# Reading a minibinder's interface with YceD

The target is the large ribosomal RNA subunit accumulation protein YceD from a Bacteroidales bacterium.

Target sequence: MSTMIIPVKNTVKGSQSFDFKVDKGFLEEFGNDFVLDVDCDVHVDEEKKGSWIEVLCKIKGTVVVECDRCLDPLPIEVDQEQLLVVRFDSDPETVEEEDDNVLILPEDQTELDLGQTVYDFICLSIPIVKVHPEGQCNPEMMARLKELEPEETPERNVPFSGLKDLLNKTNKKH

Starting minibinder: NNYYYKFRARIIIKNLAKYKPYLTEKEFEEVIRLLKEELKKGKKSPNVFSFFHDLLKRYRKRYYR

A model of the two together, with the target as the first chain:
Amino acid sequence: MSTMIIPVKNTVKGSQSFDFKVDKGFLEEFGNDFVLDVDCDVHVDEEKKGSWIEVLCKIKGTVVVECDRCLDPLPIEVDQEQLLVVRFDSDPETVEEEDDNVLILPEDQTELDLGQTVYDFICLSIPIVKVHPEGQCNPEMMARLKELEPEETPERNVPFSGLKDLLNKTNKKH
Amino acid sequence: NNYYYKFRARIIIKNLAKYKPYLTEKEFEEVIRLLKEELKKGKKSPNVFSFFHDLLKRYRKRYYR
Repeated sequence: MSTMIIPVKNTVKGSQSFDFKVDKGFLEEFGNDFVLDVDCDVHVDEEKKGSWIEVLCKIKGTVVVECDRCLDPLPIEVDQEQLLVVRFDSDPETVEEEDDNVLILPEDQTELDLGQTVYDFICLSIPIVKVHPEGQCNPEMMARLKELEPEETPERNVPFSGLKDLLNKTNKKH
Repeated sequence: NNYYYKFRARIIIKNLAKYKPYLTEKEFEEVIRLLKEELKKGKKSPNVFSFFHDLLKRYRKRYYR
């Protein structure tokens, strides 16, 4: 399945670095069906800090998704850095950890598979509003989007719940 | 392994908080609930982000009149 495995515990002396590739096949192994293409490099810096390990994941590259406005392919640059803290416990299931970047592993675990974590970071880095720069969308699709706007919305003339809801969205965002 | 699920959930939920302005409170709560249920389903959760992508697409229509 994943090839993004790094050694942890007992095999780490000071610091180490690892490099991995992310392609579309990697995303498909995780069942992704909305990313059109991906080409990312993952650089991992691992450093032992006494009884815990710091794992710094640097993810750089490109993800191609569907433009939210025109539906044509849109390349998105990925350039992110994520620090993970790896700690060990004899019974990780009983540890109540509140820090969102702390991973608790069993004390006898000697390897960490980063595949799922990297997949999650890539998916989470895709912006909610993903559109081409202004003027670069497919004009035919833009015309279709304009036709689908609710031109008869009562936002201007009628004090109904639909109008109030629409006005709240427009005015309260600013 | 449940400890990995807990870690995954914390990271994902933290990162979803920045999406709150694009969602109603009910929509955000539903997204979190569905995320947690999908993550509990197993070793892989291949559909959670596809579901969120589709859900977010619905709300973006409100911004692209």

All structures and changes in binding described here come from computation, not experiment.

## The binder's first and third helices

Problem: The starting design is the template, the design a variant is compared with. What do Y3E and R10E, both in the binder's first helix, do to it?

Solution: The pair is predicted to be severely damaging. In the template, Y3 rests against target P92, E93, L105 and P106 and hydrogen-bonds to Q109. Binder R10 hydrogen-bonds to the backbone of target E97, D99 and V102. The variant cannot be placed reliably on the target. Glutamates are probably repelled by this acidic surface, though neither is tested alone.

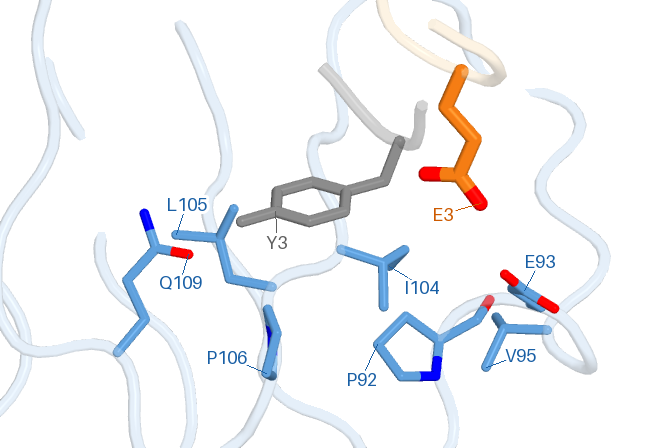
Y3E near target P92, E93, L105, P106 and Q109, with the old side chain gray, the new one orange and target residues blue. Each close-up shows one of several predicted models, with close polar atoms joined by dashes; the text counts only contacts that most of the models share.

Problem: How does R60Y, in the binder's third helix, affect binding?

Solution: Predicted affinity increases, and this variant becomes the template. R60 forms a salt bridge with target D68 but also lies near the positive K130. Y60 has no lasting contact, yet the binder shifts and its Y19 gains a hydrogen bond to the backbone of target I128. Relief of charge repulsion or the new placement may explain the gain.

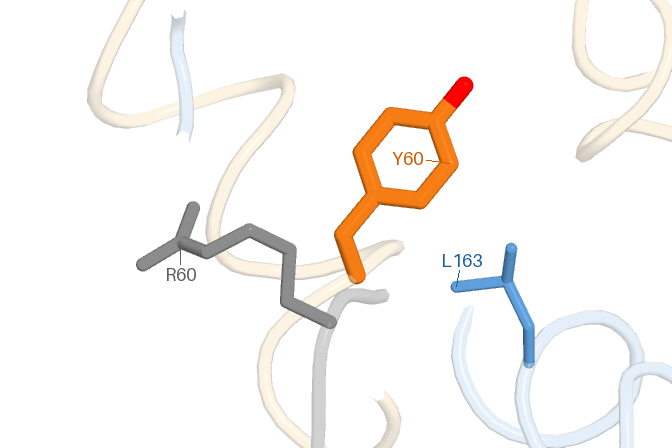
R60Y with target L163, the old binder superimposed on the new pose.

## The binder's loops and flanking positions

Problem: What follows from T24N and N47Q, both in binder loops?

Solution: Together they are predicted to impair binding, so neither is kept. Position 24 stays clear of the target, and Q47 lies against target D33 just as N47 does. The contacts offer no clear explanation.

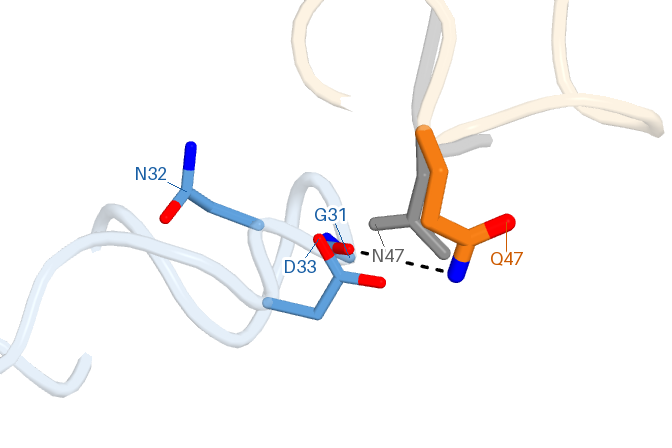
N47Q beside target G31, N32 and D33.

Problem: Does R62H, late in the binder's third helix, change anything?

Solution: It is predicted to be tolerated, and the template stands. R62 has no regular partner, and H62 only grazes target P154 and E155, suggesting a peripheral position.

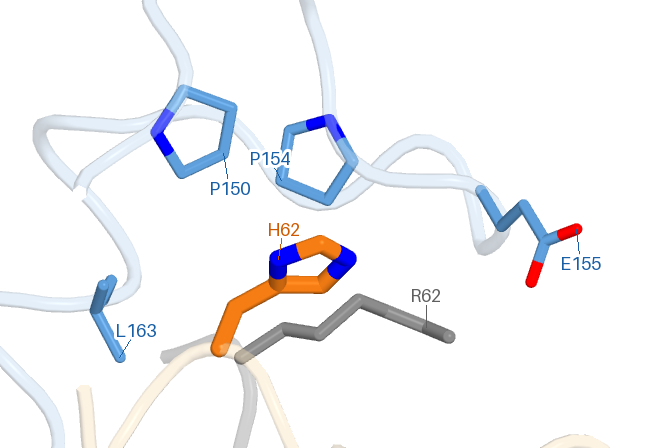
R62H near target P154 and E155, with the old binder overlaid on the new pose.

Problem: How does the binder fare with Y4H in its first helix and E27T in its second?

Solution: Predicted affinity decreases, and the variant is dropped. The template's Y4 covers target L103 and L105, whereas the smaller, more polar H4 loses steady contact. Position 27 has no stable partner in either form. Lost hydrophobic packing is a plausible cause, but an effect of E27T cannot be excluded.

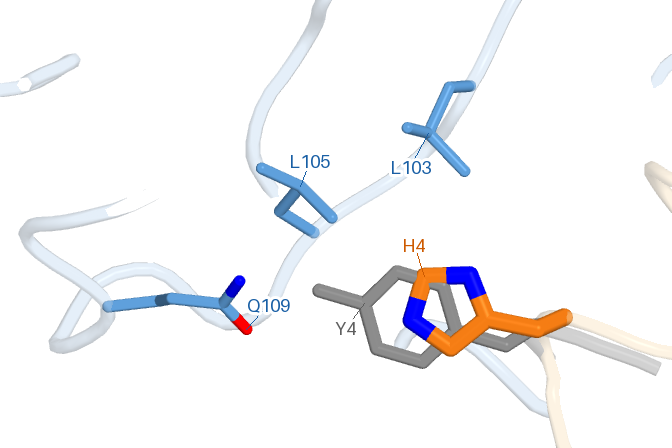
Y4H next to target L103, L105 and Q109.

Problem: What happens when Y64F removes a hydroxyl near the binder's C-terminus?

Solution: Predicted binding is essentially unchanged, and Y64 stays. Both rings sit against target V129, so the hydroxyl appears dispensable in this template.

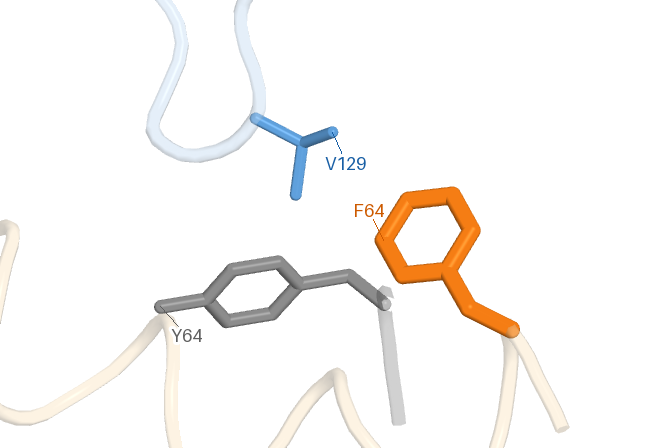
Y64F beside target V129.

## Around the target helix from Q116 to S125

Problem: What is the effect of I12Y in the binder's first helix together with H53R in its third?

Solution: The combination is predicted to be advantageous and gives a new template. Y12 retains the contact of I12 with target L124, and also packs against and hydrogen-bonds to D120. Binder R53 keeps the histidine's contacts with target F34 and I128 but loses I126. Tyrosine seems suited to a spot where greasy and acidic groups meet. However, the binder also moves, so neither substitution can take sole credit.

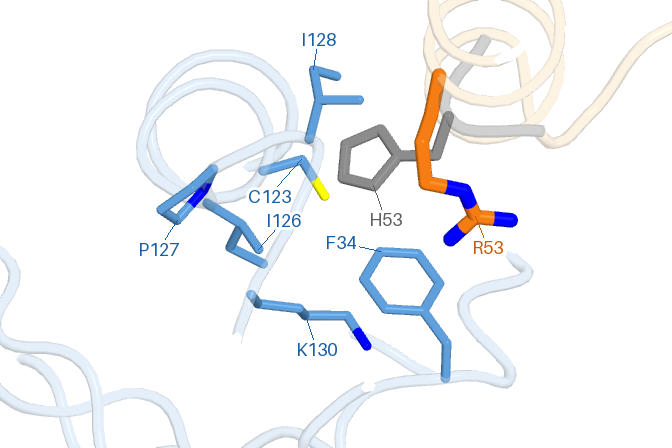
H53R among target F34, I126, P127, I128 and K130.

Problem: How does R8L, in the binder's first helix, compare with the template?

Solution: It is predicted to impair binding and is discarded. Both side chains touch target Q116, but only arginine forms a salt bridge with D120. Leucine cannot offer that carboxylate a polar partner, which probably accounts for the loss.

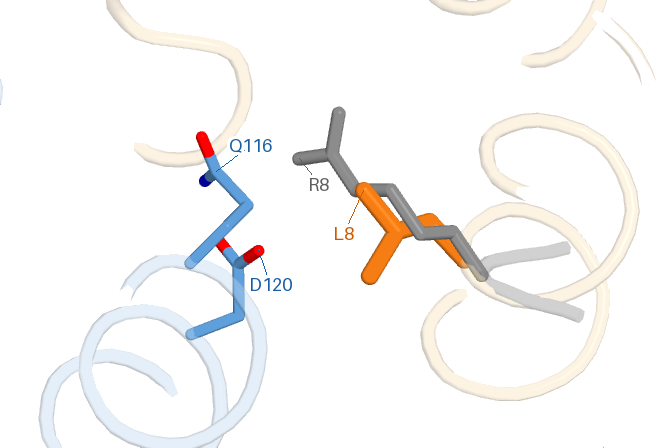
R8L facing target Q116 and D120.

Problem: K57W and R62Y put aromatic rings on the binder's third helix. What results?

Solution: The pair is predicted to be damaging, and the template is retained. K57 lies against target I128, which W57 only brushes, while position 62 has no lasting contact before or after. The binder shifts, and its Y60 leaves target V129. The added bulk may disturb the helix's seating without supplying useful packing.

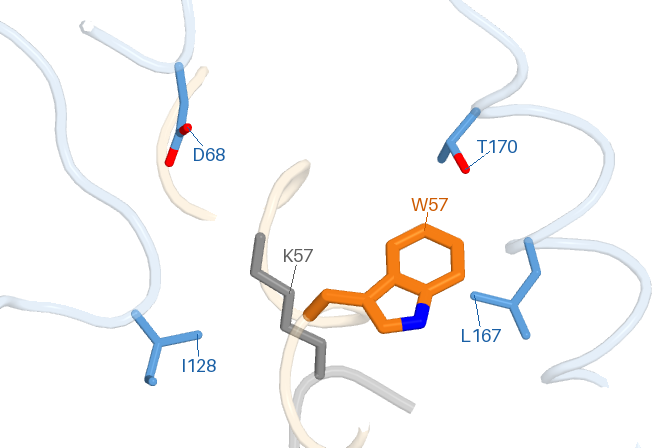
K57W with target D68, I128, L167 and T170.

Problem: What do K14R in the binder's first helix and F49I in its third do together?

Solution: They are predicted to improve binding, and both enter the template. R14 preserves the lysine's salt bridge to target D100 and adds a hydrogen bond to Q82. Binder I49 keeps the phenylalanine's contacts with target F34, C123 and L124 and also reaches Y119. Nearby, binder S50 gains a hydrogen bond to target D33, and binder R53 bonds to the backbone of I126 and P127. Arginine's broader bonding reach and a snugger hydrophobic fit could both contribute.

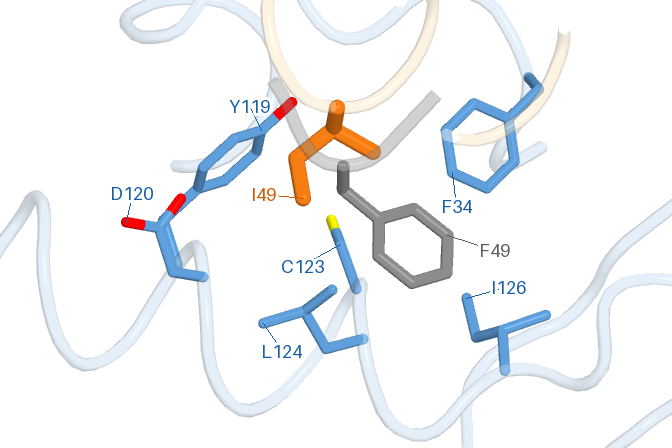
F49I amid target F34, Y119, C123 and L124.

Problem: How does N15Y, in the binder's first helix, affect the template?

Solution: The substitution is predicted to be tolerated, and N15 remains. Both residues touch target L124, but tyrosine exchanges a hydrogen bond to that residue's backbone for one to Q82. Binder Y19 also regains its bond to the backbone of target I128. Gains and losses apparently balance.

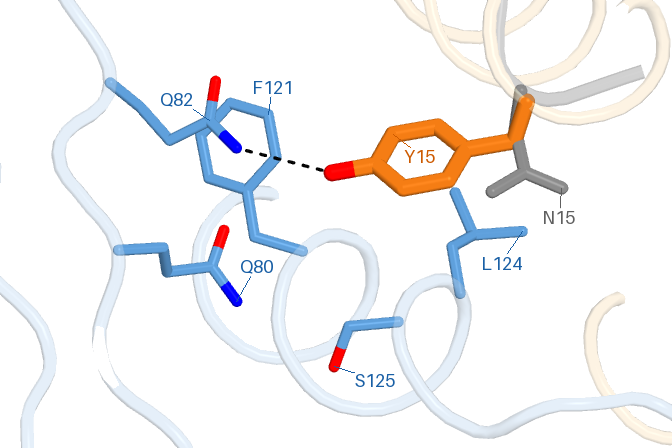
N15Y near target Q82, F121, L124 and S125.

Problem: What comes of pairing R8Q in the binder's first helix with K57G in its third?

Solution: Predicted affinity holds about level, so the template is kept. Q8 replaces the salt bridge to target D120 with a hydrogen bond. Given the result with leucine, a polar partner for D120 may matter more than charge. G57 gives up most of the lysine's contact with target I128 but also removes a positive charge near K130, so compensation between the substitutions is possible.

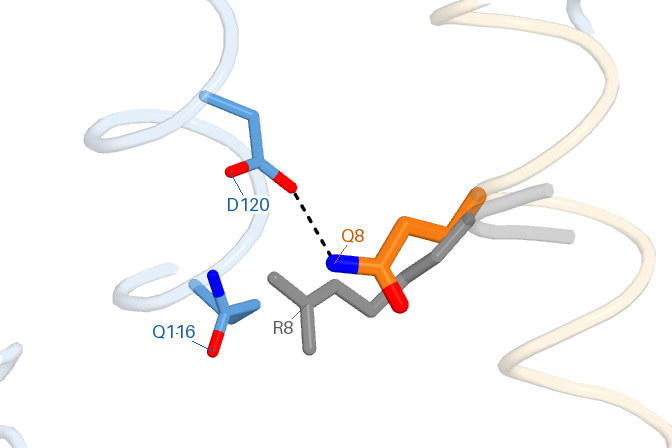
R8Q alongside target Q116 and D120.

Problem: What if N15Y is combined with K61P in the binder's third helix?

Solution: This variant too is predicted to be tolerated, without displacing the template. Y15 again trades the backbone bond at target L124 for a bond to Q82. Neither K61 nor P61 engages the target steadily, although the binder shifts. Proline usually disrupts helices, but may cost little so near this one's end.

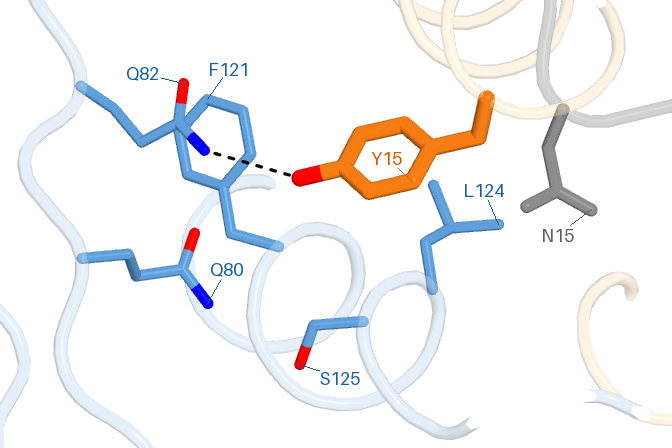
N15Y with target Q80, Q82, F121 and L124.

## The target's N101–L103 stretch and I128–V129 loop

Problem: How do F7E in the binder's first helix and Y64H near its C-terminus affect binding?

Solution: Predicted affinity decreases sharply, and both are rejected. F7 spans target N101, V102 and L103, while E7 retains only L103. Binder H64 scarcely reaches target V129, and the binder changes position. Weaker packing at both sites, plus a negative charge near the target's acidic loop, could explain the drop.

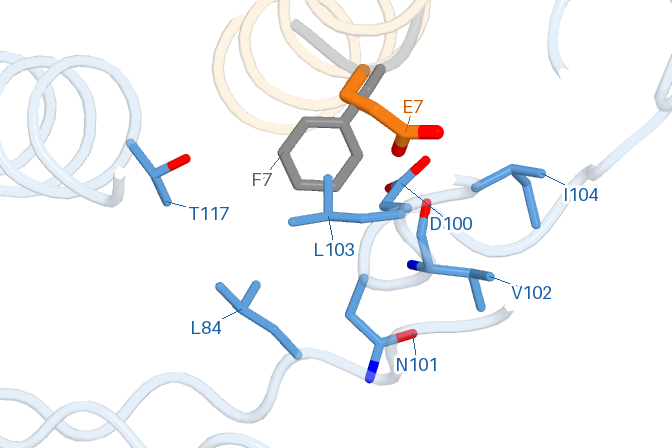
F7E by target D100, N101, V102 and L103.

Problem: What is the outcome of F7L with R14Y, both in the binder's first helix?

Solution: These substitutions are predicted to impair binding and are not carried forward. L7 is hydrophobic but, like glutamate, keeps only target L103, suggesting that a broad ring fits better. Binder Y14 loses the arginine's links to target D100 and Q82. Either loss could be responsible.

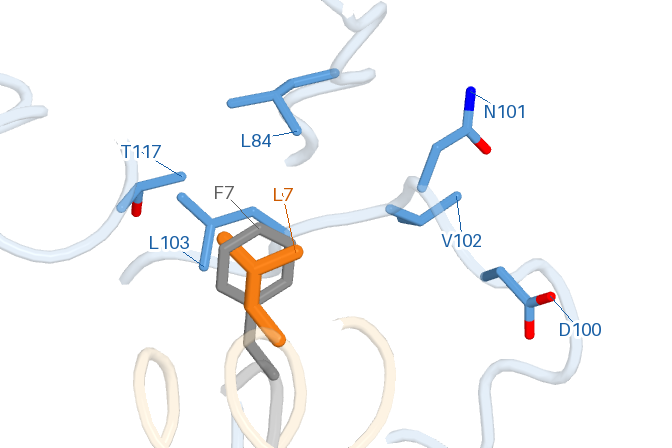
F7L near target N101, V102, L103 and T117.

Problem: How does the binder respond to R8T in its first helix and Y64I near its C-terminus?

Solution: The pair is predicted to be highly damaging, leaving the template in place. T8 loses the packing on target Q116 and the salt bridge to D120, which it hardly reaches. Unlike glutamine, threonine may be too short to serve as a polar partner. Binder I64 still touches target V129, so the contacts point toward position 8, although losing the ring at 64 may also matter.

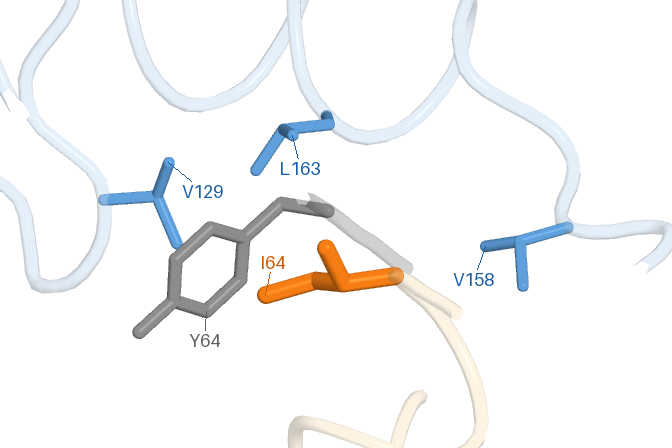
Y64I with target V129, V158 and L163.

Problem: What happens when N15Y accompanies Y63M, at the end of the binder's third helix?

Solution: Predicted affinity increases, and both substitutions are adopted. Y63 has no steady contact, whereas M63 settles against target I128 and V129. Binder Y15 hydrogen-bonds to target Q82 and now covers F121 and S125 as well as L124. Binder Y60 also gains a hydrogen bond to target D68. Since N15Y alone is neutral, Y63M appears to make the difference in this background, perhaps because flexible methionine adapts to the hydrophobic loop.

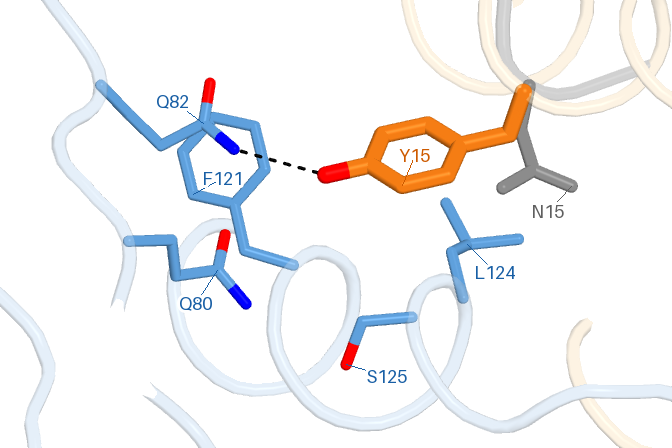
N15Y among target Q82, F121, L124 and S125.

## What the predictions favor on YceD

The best design carries I12Y, K14R, N15Y, F49I, H53R, R60Y and Y63M. Its interface is modelled with confidence, and it is predicted to bind far better than the starting design.

Best design: NNYYYKFRARIYIRYLAKYKPYLTEKEFEEVIRLLKEELKKGKKSPNVISFFRDLLKRYYKRMYR

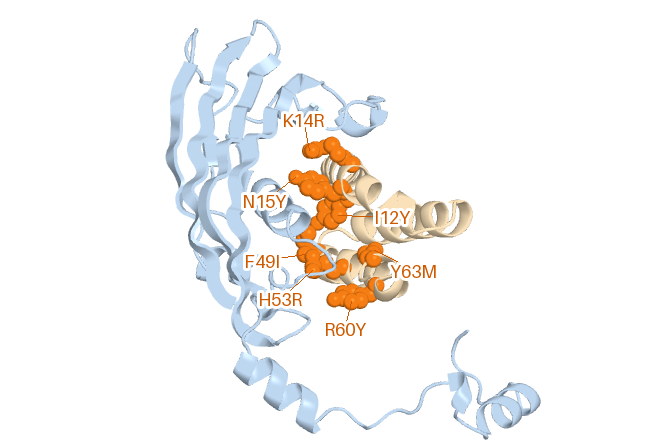
The whole complex, with the target pale blue, the binder pale orange and side chains that differ from the start as orange spheres.

Along the binder's first helix, the predictions favor aromatic residues at 3, 4 and 7, covering the target around P92 and N101–P106. They favor arginines at binder positions 10 and 14 against the acidic E97–D100 loop. Target D120 appears to need a long polar partner at binder position 8, either arginine or possibly glutamine. Tyrosines at binder positions 12 and 15 combine packing on target L124 with hydrogen bonds to D120 and Q82, respectively.

On the third helix, the favored design has isoleucine at 49 against target F34, Y119, C123 and L124, and arginine at 53 bonding to the backbone of I126 and P127. Binder Y60, M63 and a tyrosine or phenylalanine at 64 cover the target's hydrophobic I128–V129 stretch.

The predictions argue against glutamates facing the acidic loops, short or nonpolar side chains at binder position 8, loss of the large rings at 3, 4 and 7, and added bulk at 57 and 62. Most of these cautions come from paired substitutions, so the evidence for any single position is less certain.